User: Which surface does this nanobody cover on its target, a DUF2642 domain-containing protein from Fusobacterium?

Target, possibly one domain of the protein: MKELLQKLAWKKCHIATVNHKFRDVTILDVADGFVLIETDEKEKVLINLQFVRVVVEAKEDALPPVFVPHDL

Starting nanobody: EVQLVESGGGLVQPGGSLTLSCAASGFTIRYSSGAWYRQAPGKKRELVAGILSNGGTNYMDSVKGRFTISRDNAKNSVYLQMNSLRAEDTAVYYCAAADLGSPDIEKYWGQGTLVTVSS

Predicted starting complex, target first:
């Protein structure tokens, strides 16, 4: 998980956790079992990797990731 | 006061090389995550390369294999080595850093350095 997330460093991503979806966030660092992100509102959030379910790179003009949270 | 100052831009022929430098002051680059972005006229700013605090790196597809991001803690600087330059690499290049050593994890931007690739 962490090695793959390092390849997304400073990229804008969508992250789904067990309870929340983070859309259009920037990955600033990955360390000690956590990922550090910055939101569009410039908030810094530290997410424990054990709660991360899906990470996808956000692409220009791409639709948000299509998944059904109720069925996940 | 915290500053990031880019240097090393200029005019270069296709196939040439440049090294961009980003000197940090007011904080220690050792405890930071860094990136290079670029913006060509009339285009949106795009990520070129990123480097995590542990040294992990990431590159946009079009520069992979040609550009190398690095950090030198002794010089308190981040670098972008650009090889095999193409006309489409022409842009203003911006350095960014997140100071993971600060209480608020501030993110800083430099003023930019112009790279022109032209015959």
């Amino acid at each position: 998980m962490k090695e793959l997330l390092q390849k997304l460093a400073w990229k804008k991503c969508h992250i789904a956790t067990v309870n929340h979806k983070f859309r259009d966030v920037t990955i600033l660092d990955v360390a000690d079992g956590f990922v550090l992100i910055e939101t569009d509102e410039k908030e810094k959030v530290l997410i424990n990797l054990q709660f991360v379910r899906v990470v996808v790179e956000a692409k220009e003009d791409a639709l948000p990731p299509v998944f059904v949270p109720h069925d996940l | 006061e915290v500053q990031l100052v880019e240097s090393g831009g200029g005019l270069v022929q296709p196939g040439g090389s440049l090294t961009l430098s980003c000197a940090a002051s007011g904080f220690t680059i050792r405890y930071s995550s860094g990136a290079w972005y670029r913006q060509a006229p009339g285009k949106k700013r795009e990520l070129v390369a990123g480097i995590l605090s542990n040294g992990g790196t990431n590159y946009m597809d079009s520069v992979k294999g040609r550009f190398t991001i690095s950090r030198d803690n002794a010089k308190n600087s981040v670098y972008l080595q650009m090889n095999s330059l193409r006309a489409e690499d022409t842009a203003v290049y911006y350095c960014a850093a997140a100071d993971l050593g600060s209480p608020d994890i501030e993110k800083y931007w430099g003023q930019g350095t112009l790279v022109t690739v032209s015959s």

Expert: It covers several strands and the end of a helix. The target's Trp10 sits among side chains from the binder's CDR1, CDR3 and framework. CDR2 meets target residues Gln6 to Ala9 and Asp29, while CDR3 reaches the target's Leu36, Glu38 and Lys44. Numbering is sequential along each chain and follows no antibody scheme. All structures and effects here are computed, not measured.

User: The binder's Ala35 in CDR1 and Ala98 in CDR3 both rest against target Trp10. Does a candidate with A35I and A98L bind more tightly than the starting design?

Expert: No, predicted binding is far weaker, and no reliable pose emerges. The two bulkier side chains together may crowd the tryptophan. The starting design remains the current lead.

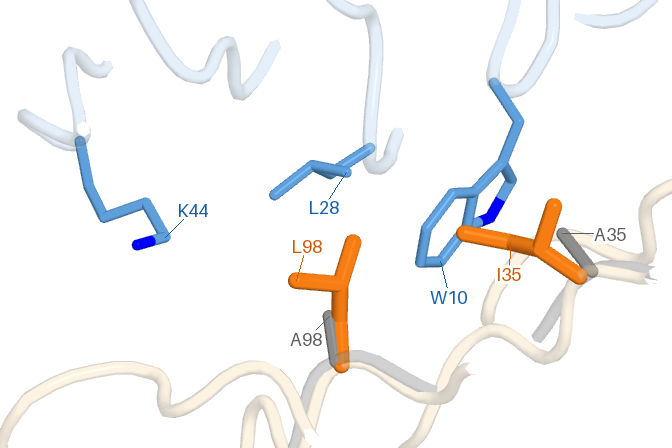
A35I and A98L near target Trp10, Leu28 and Lys44, overlaid on the starting pose, with old side chains gray, new ones orange and target residues blue. Only one of the repeated predictions is pictured each time, with dashes for its possible hydrogen bonds; the text counts only contacts that most of the models share.

User: In CDR3, Asp104 grazes target Lys44, while Ile105 lies against target Leu36 and Lys44, making a backbone hydrogen bond to the latter. Do D104G and I105F improve or worsen binding?

Expert: They improve predicted binding, and this candidate becomes the current lead. Phe105 keeps both packing partners, though not the hydrogen bond, and Gly104 still only grazes Lys44. Binder residues Ser33, Ala98 and Leu100 gain contacts with target Asp29, Leu28 and Leu36, respectively. The ring may cover the nonpolar surface better, or glycine may let the loop settle.

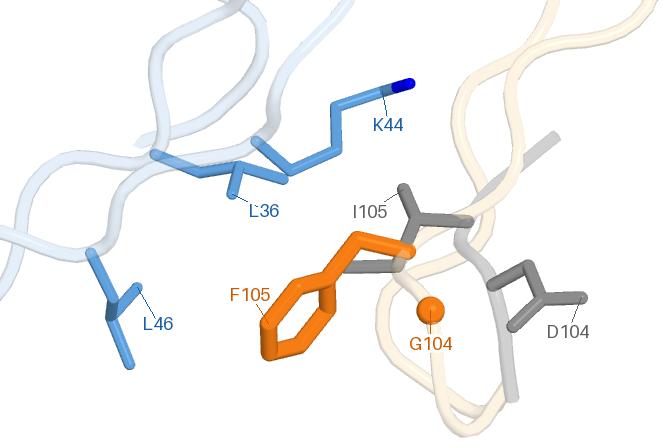
D104G and I105F beside target Leu36, Lys44 and Leu46.

User: Gly56 in CDR2 brushes target Gln6, and binder Ala98 now touches target Trp10 and Leu28. Is complex formation favoured or disfavoured by G56L with A98W?

Expert: Strongly disfavoured in the prediction, which finds no convincing placement. A tryptophan probably overfills the space beside Trp10, though the leucine could also interfere.

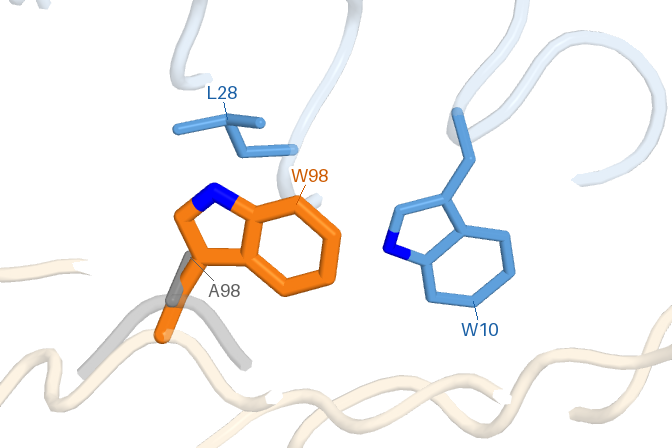
A98W with target Trp10 and Leu28.

User: Binder Ala35 touches target Trp10, and Leu52 in CDR2 lies by target Gln6, Ala9, Asp29 and Val30. Do A35V and L52F give tighter binding than the current lead?

Expert: No, binding is expected to be much weaker, and the pose is uncertain. Both mutations stay hydrophobic, so size or shape is the likelier problem, at either site.

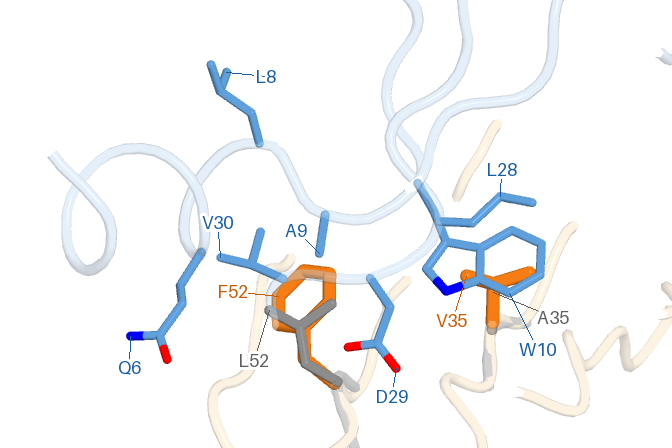
A35V and L52F overlaid on the lead's pose, near target Gln6, Ala9, Trp10 and Val30.

User: Can you tell me whether G56A and A98V improve or worsen binding? The glycine skims target Gln6, and the alanine meets target Trp10 and Leu28.

Expert: They improve computed binding, and both join the current lead. Ala56 now rests against Gln6, Val98 keeps both neighbours, and binder Phe105 gains a backbone hydrogen bond to target Lys44. Binder Leu100 loses touch with target Leu36. Modest growth plausibly fills spare room, though neither mutation can be credited alone.

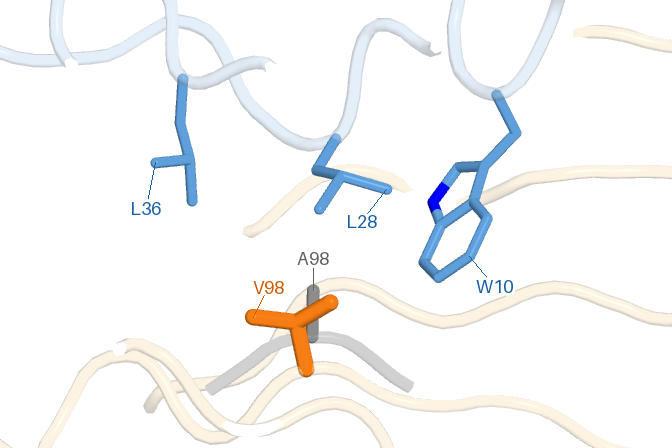
A98V among target Trp10, Leu28 and Leu36.

User: Ser33 in CDR1 hydrogen-bonds to the target's Trp10 and Leu28 backbone, Asn58 in CDR2 bonds to the target backbone at Lys7 and Ala9, and Leu100 in CDR3 touches target Asp29. Do S33R, N58W and L100Y favour or disfavour the complex?

Expert: They heavily disfavour the modelled complex, leaving no dependable pose. Short polar side chains can approach a backbone closely, and the large replacements at 33 and 58 probably cannot reproduce those bonds.

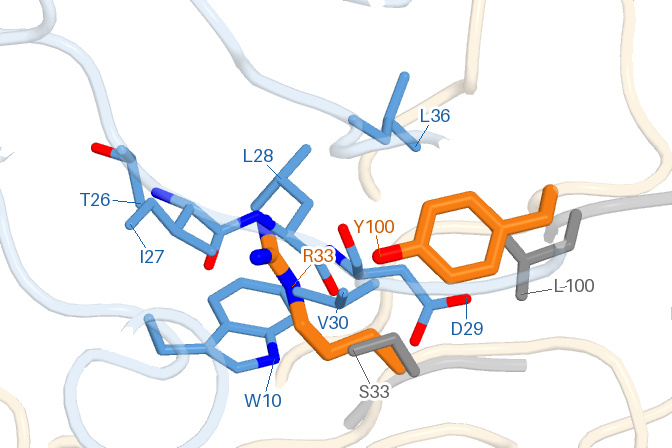
S33R and L100Y overlaid on the lead's pose, near target Trp10, Leu28 and Asp29.

User: Binder Leu52 contacts target Gln6, Ala9 and Val30, and binder Val98 contacts target Trp10 and Leu28. Does the candidate with L52W and V98W bind more tightly?

Expert: No, predicted binding is far weaker, with no settled arrangement. Tryptophan at 98 again accompanies a large loss, which suggests limited room, although the ring at 52 may clash too.

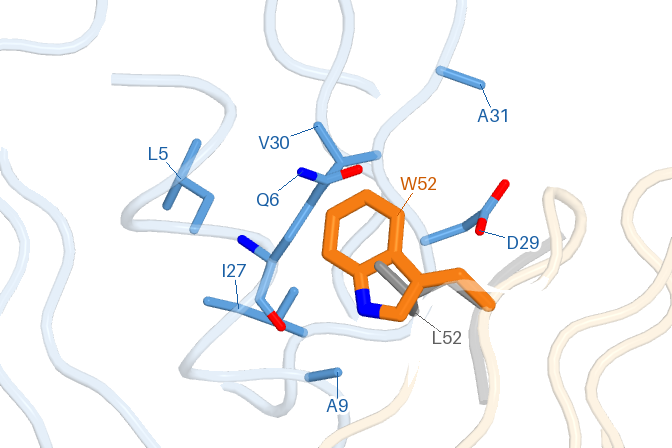
L52W overlaid on the lead's pose, near target Gln6, Ala9 and Val30.

User: Binder Asn58 holds the target backbone at Lys7 and Ala9. Lys107 in CDR3 lies along target Trp10 and forms a salt bridge with target Glu38. Do N58Y and K107I improve or worsen binding?

Expert: They worsen it sharply in the prediction, and the new contacts cannot be trusted. Tyrosine probably forfeits the asparagine's backbone bonds. Isoleucine cannot form the salt bridge, but this pair doesn't show whether that matters.

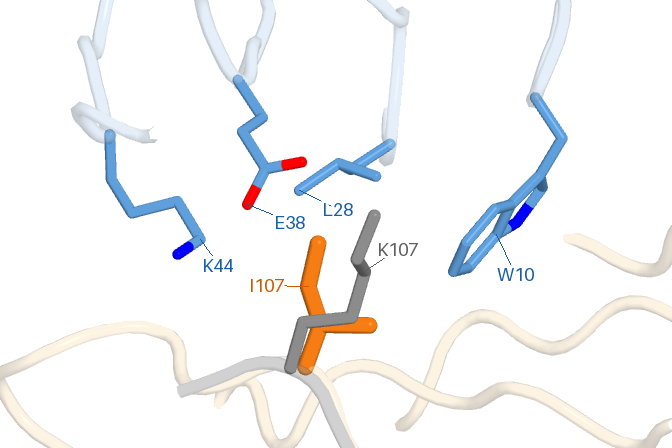
K107I with target Trp10, Leu28, Glu38 and Lys44.

User: Is complex formation favoured or disfavoured by A35L, N54R and L100I? Asn54 in CDR2 hydrogen-bonds to target Gln6, while binder Ala35 and Leu100 touch target Trp10 and Asp29, respectively.

Expert: Greatly disfavoured, as modelled, and the pose shifts. Leu35 and Ile100 keep those partners, and Arg54 reaches target Ala31 and forms a salt bridge with target Asp32. However, binder Ser33 loses its hydrogen bonds to target Trp10 and Leu28. The larger Leu35 may push Trp10 away from the serine, or the arginine may pull CDR2 aside. New contacts don't appear to make up for the disturbed core.

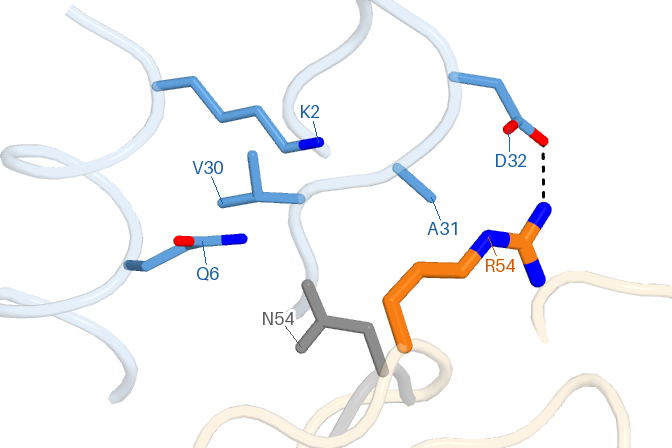
N54R near target Gln6, Ala31 and Asp32.

User: In the current lead, Ser33 has those hydrogen bonds, and Thr57 in CDR2 hardly reaches target Gln6. Do S33Y and T57Y make binding tighter?

Expert: No, computed binding is much weaker, without a credible pose. Tyrosine keeps a hydroxyl but carries it far beyond serine's reach, so it probably misses the same partners. Tyr57 may contribute as well.

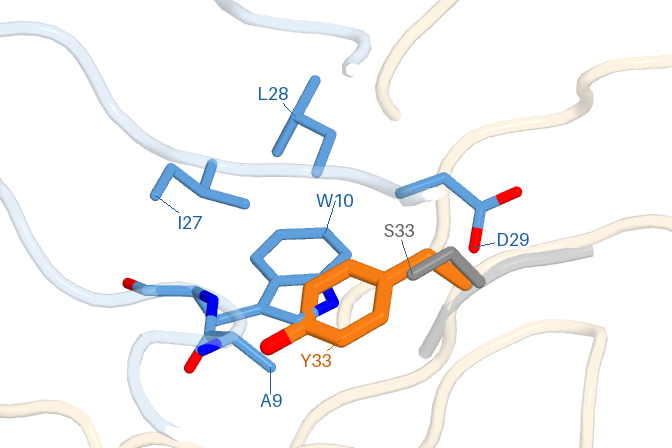
S33Y overlaid on the lead's pose, near target Trp10, Leu28 and Asp29.

User: Ile29 in CDR1 and Gly101 and Glu106 in CDR3 make no lasting contact with the target. Do I29V, G101R and E106P improve or worsen binding?

Expert: They improve predicted binding, and all three enter the current lead. Pro106 just brushes target Lys44 and the others still have no regular partner, so contacts don't explain the gain. Proline might stiffen CDR3, or the more positive charge might suit the target's nearby acidic residues.

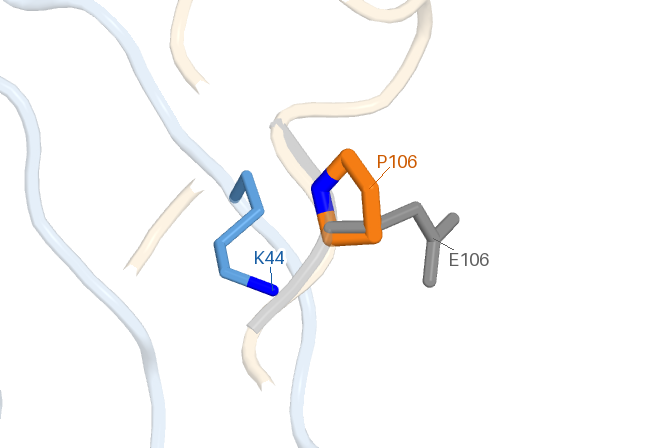
E106P beside target Lys44.

User: Binder Ser33 bonds to target Trp10 and Leu28, Ile51 in CDR2 skims that tryptophan, and binder Pro106 skims target Lys44. Do S33I, I51V and P106G favour or disfavour the complex?

Expert: They are predicted to disfavour it strongly, and no clear pose results. Isoleucine lacks serine's hydrogen-bonding hydroxyl, a likely cost, and glycine may also loosen CDR3.

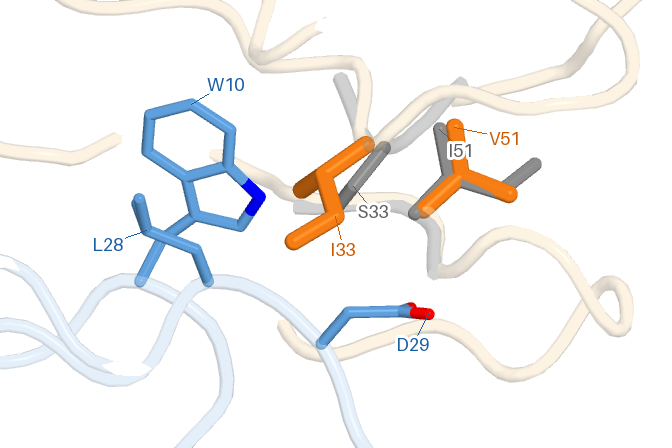
S33I and I51V overlaid on the lead's pose, near target Trp10, Leu28 and Asp29.

User: Gly34 in CDR1 hydrogen-bonds through its backbone to target Trp10, and binder Val98 sits against target Trp10 and Leu28. Does the candidate with G34V and V98D bind more tightly?

Expert: No, expected binding is far weaker, and the placement is unreliable. Aspartate would put a charge among nonpolar groups, while a side chain at 34 could distort the backbone that holds Trp10.

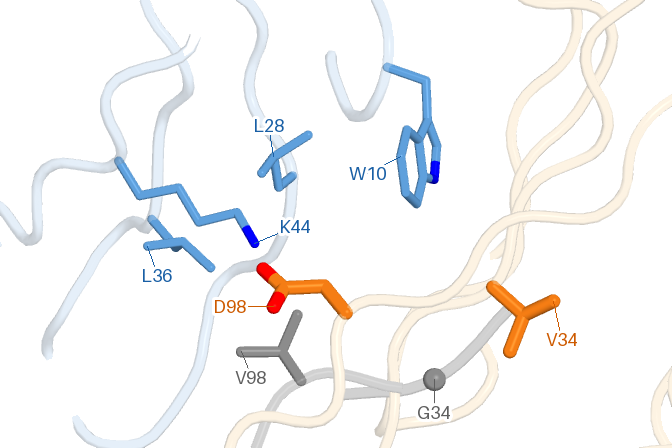
G34V and V98D with target Trp10, Leu28 and Leu36.

User: Do N54G, F105Y and K107M improve or worsen binding? Binder Asn54 bonds to target Gln6, Phe105 covers target Leu36, Lys44 and Leu46, and Lys107 meets target Trp10 and Glu38, close to the target's like-charged Lys42.

Expert: Neither; the prediction looks neutral, so the current lead stays. Tyr105 keeps the ring's contacts, and Gly54 loses the bond to Gln6. Met107 lies against target Trp10 and Leu28, giving up both the salt bridge and the repulsion from Lys42. The lost polar contacts may be dispensable, or offset by these gains.

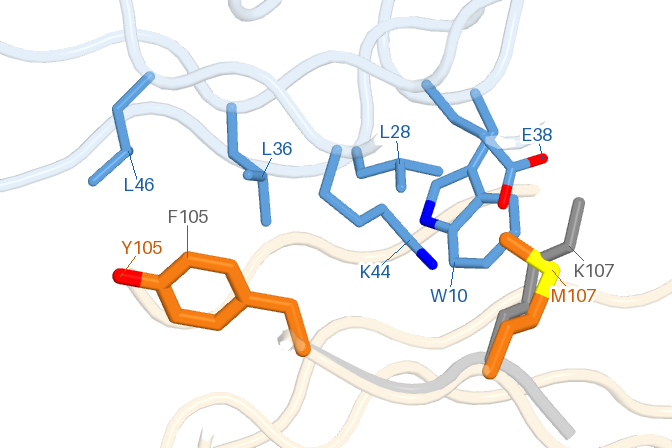
F105Y and K107M among target Trp10, Leu28, Leu36, Glu38 and Leu46.

User: Is the complex favoured or disfavoured by G34K, L52Y and F105M? Binder Gly34 bonds to target Trp10, Leu52 meets target Gln6, Ala9 and Val30, and Phe105 covers the patch around target Leu36.

Expert: Strongly disfavoured, with no trustworthy pose predicted. Lysine and tyrosine may crowd closely fitted sites, and methionine may cover the patch less well than a ring.

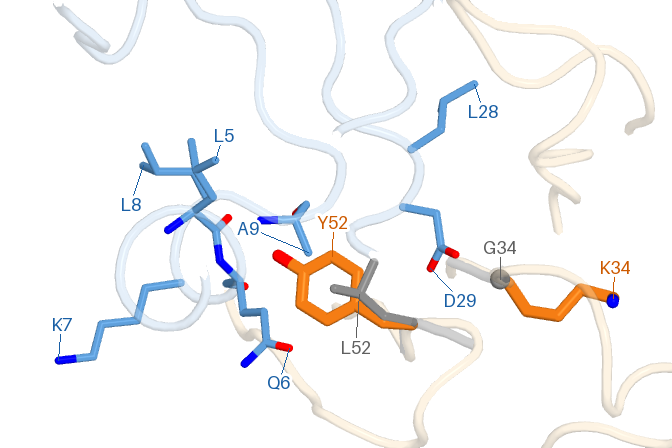
G34K and L52Y overlaid on the lead's pose, near target Gln6, Ala9 and Asp29.

User: Binder Ser33 and Gly34 both bond to target Trp10, and Phe105 rests on target Leu36, Lys44 and Leu46. Do S33V, G34K and F105N give tighter binding?

Expert: No, modelled binding is far weaker, and the pose is unresolved. These mutations remove a hydroxyl, add charged bulk by Trp10 and put a small polar group on a largely nonpolar patch. Any of them could be responsible.

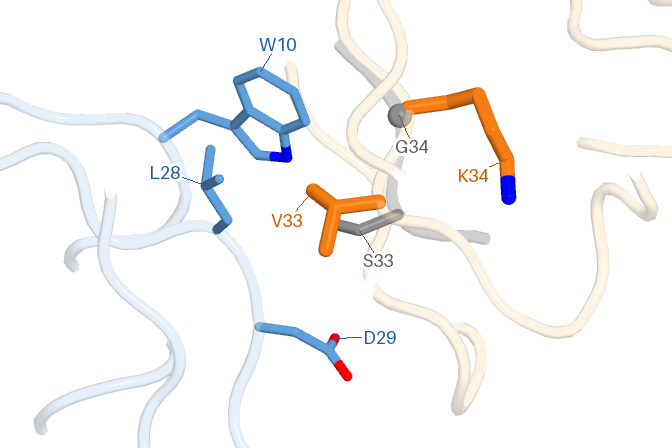
S33V and G34K overlaid on the lead's pose, near target Trp10, Leu28 and Asp29.

User: Which design is best overall, and what does this target want from a binder?

Expert: The best carries I29V, G56A, A98V, G101R, D104G, I105F and E106P. It is predicted to bind far better than the start, with a confidently modelled interface.

Final nanobody: EVQLVESGGGLVQPGGSLTLSCAASGFTVRYSSGAWYRQAPGKKRELVAGILSNGATNYMDSVKGRFTISRDNAKNSVYLQMNSLRAEDTAVYYCAAVDLRSPGFPKYWGQGTLVTVSS

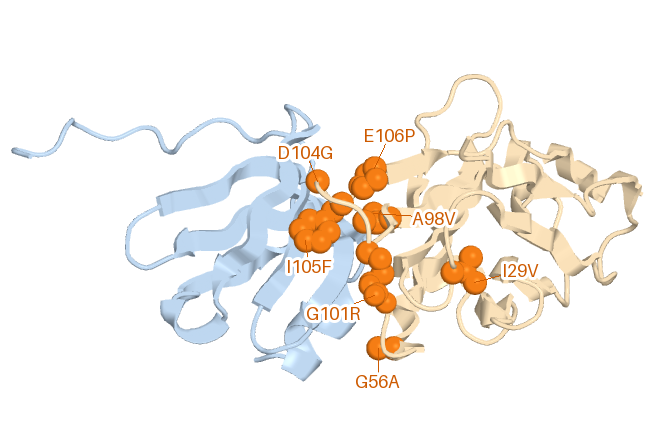
The whole final complex, with the target pale blue, the binder pale orange and side chains that differ from the start as orange spheres.

Because mutations always come in groups here, preferences at single positions are inferences. The predictions favour a snug pocket for target Trp10, with binder Ser33 and Gly34 supplying hydrogen bonds, a small Ala35, and a modest hydrophobic residue such as valine at 98. The binder's unchanged Tyr37, Leu47 and Ala96 complete it.

Around that pocket, they favour leucine at binder position 52, alanine at 56, asparagine at 58 to bond with the target backbone, and an aromatic ring at 105 over target Leu36, Lys44 and Leu46. Binder positions 54 and 107 appear more tolerant. The predictions argue against enlarging positions 33 to 35, placing aromatic rings at 52 or 58, and putting a large or negatively charged side chain at 98.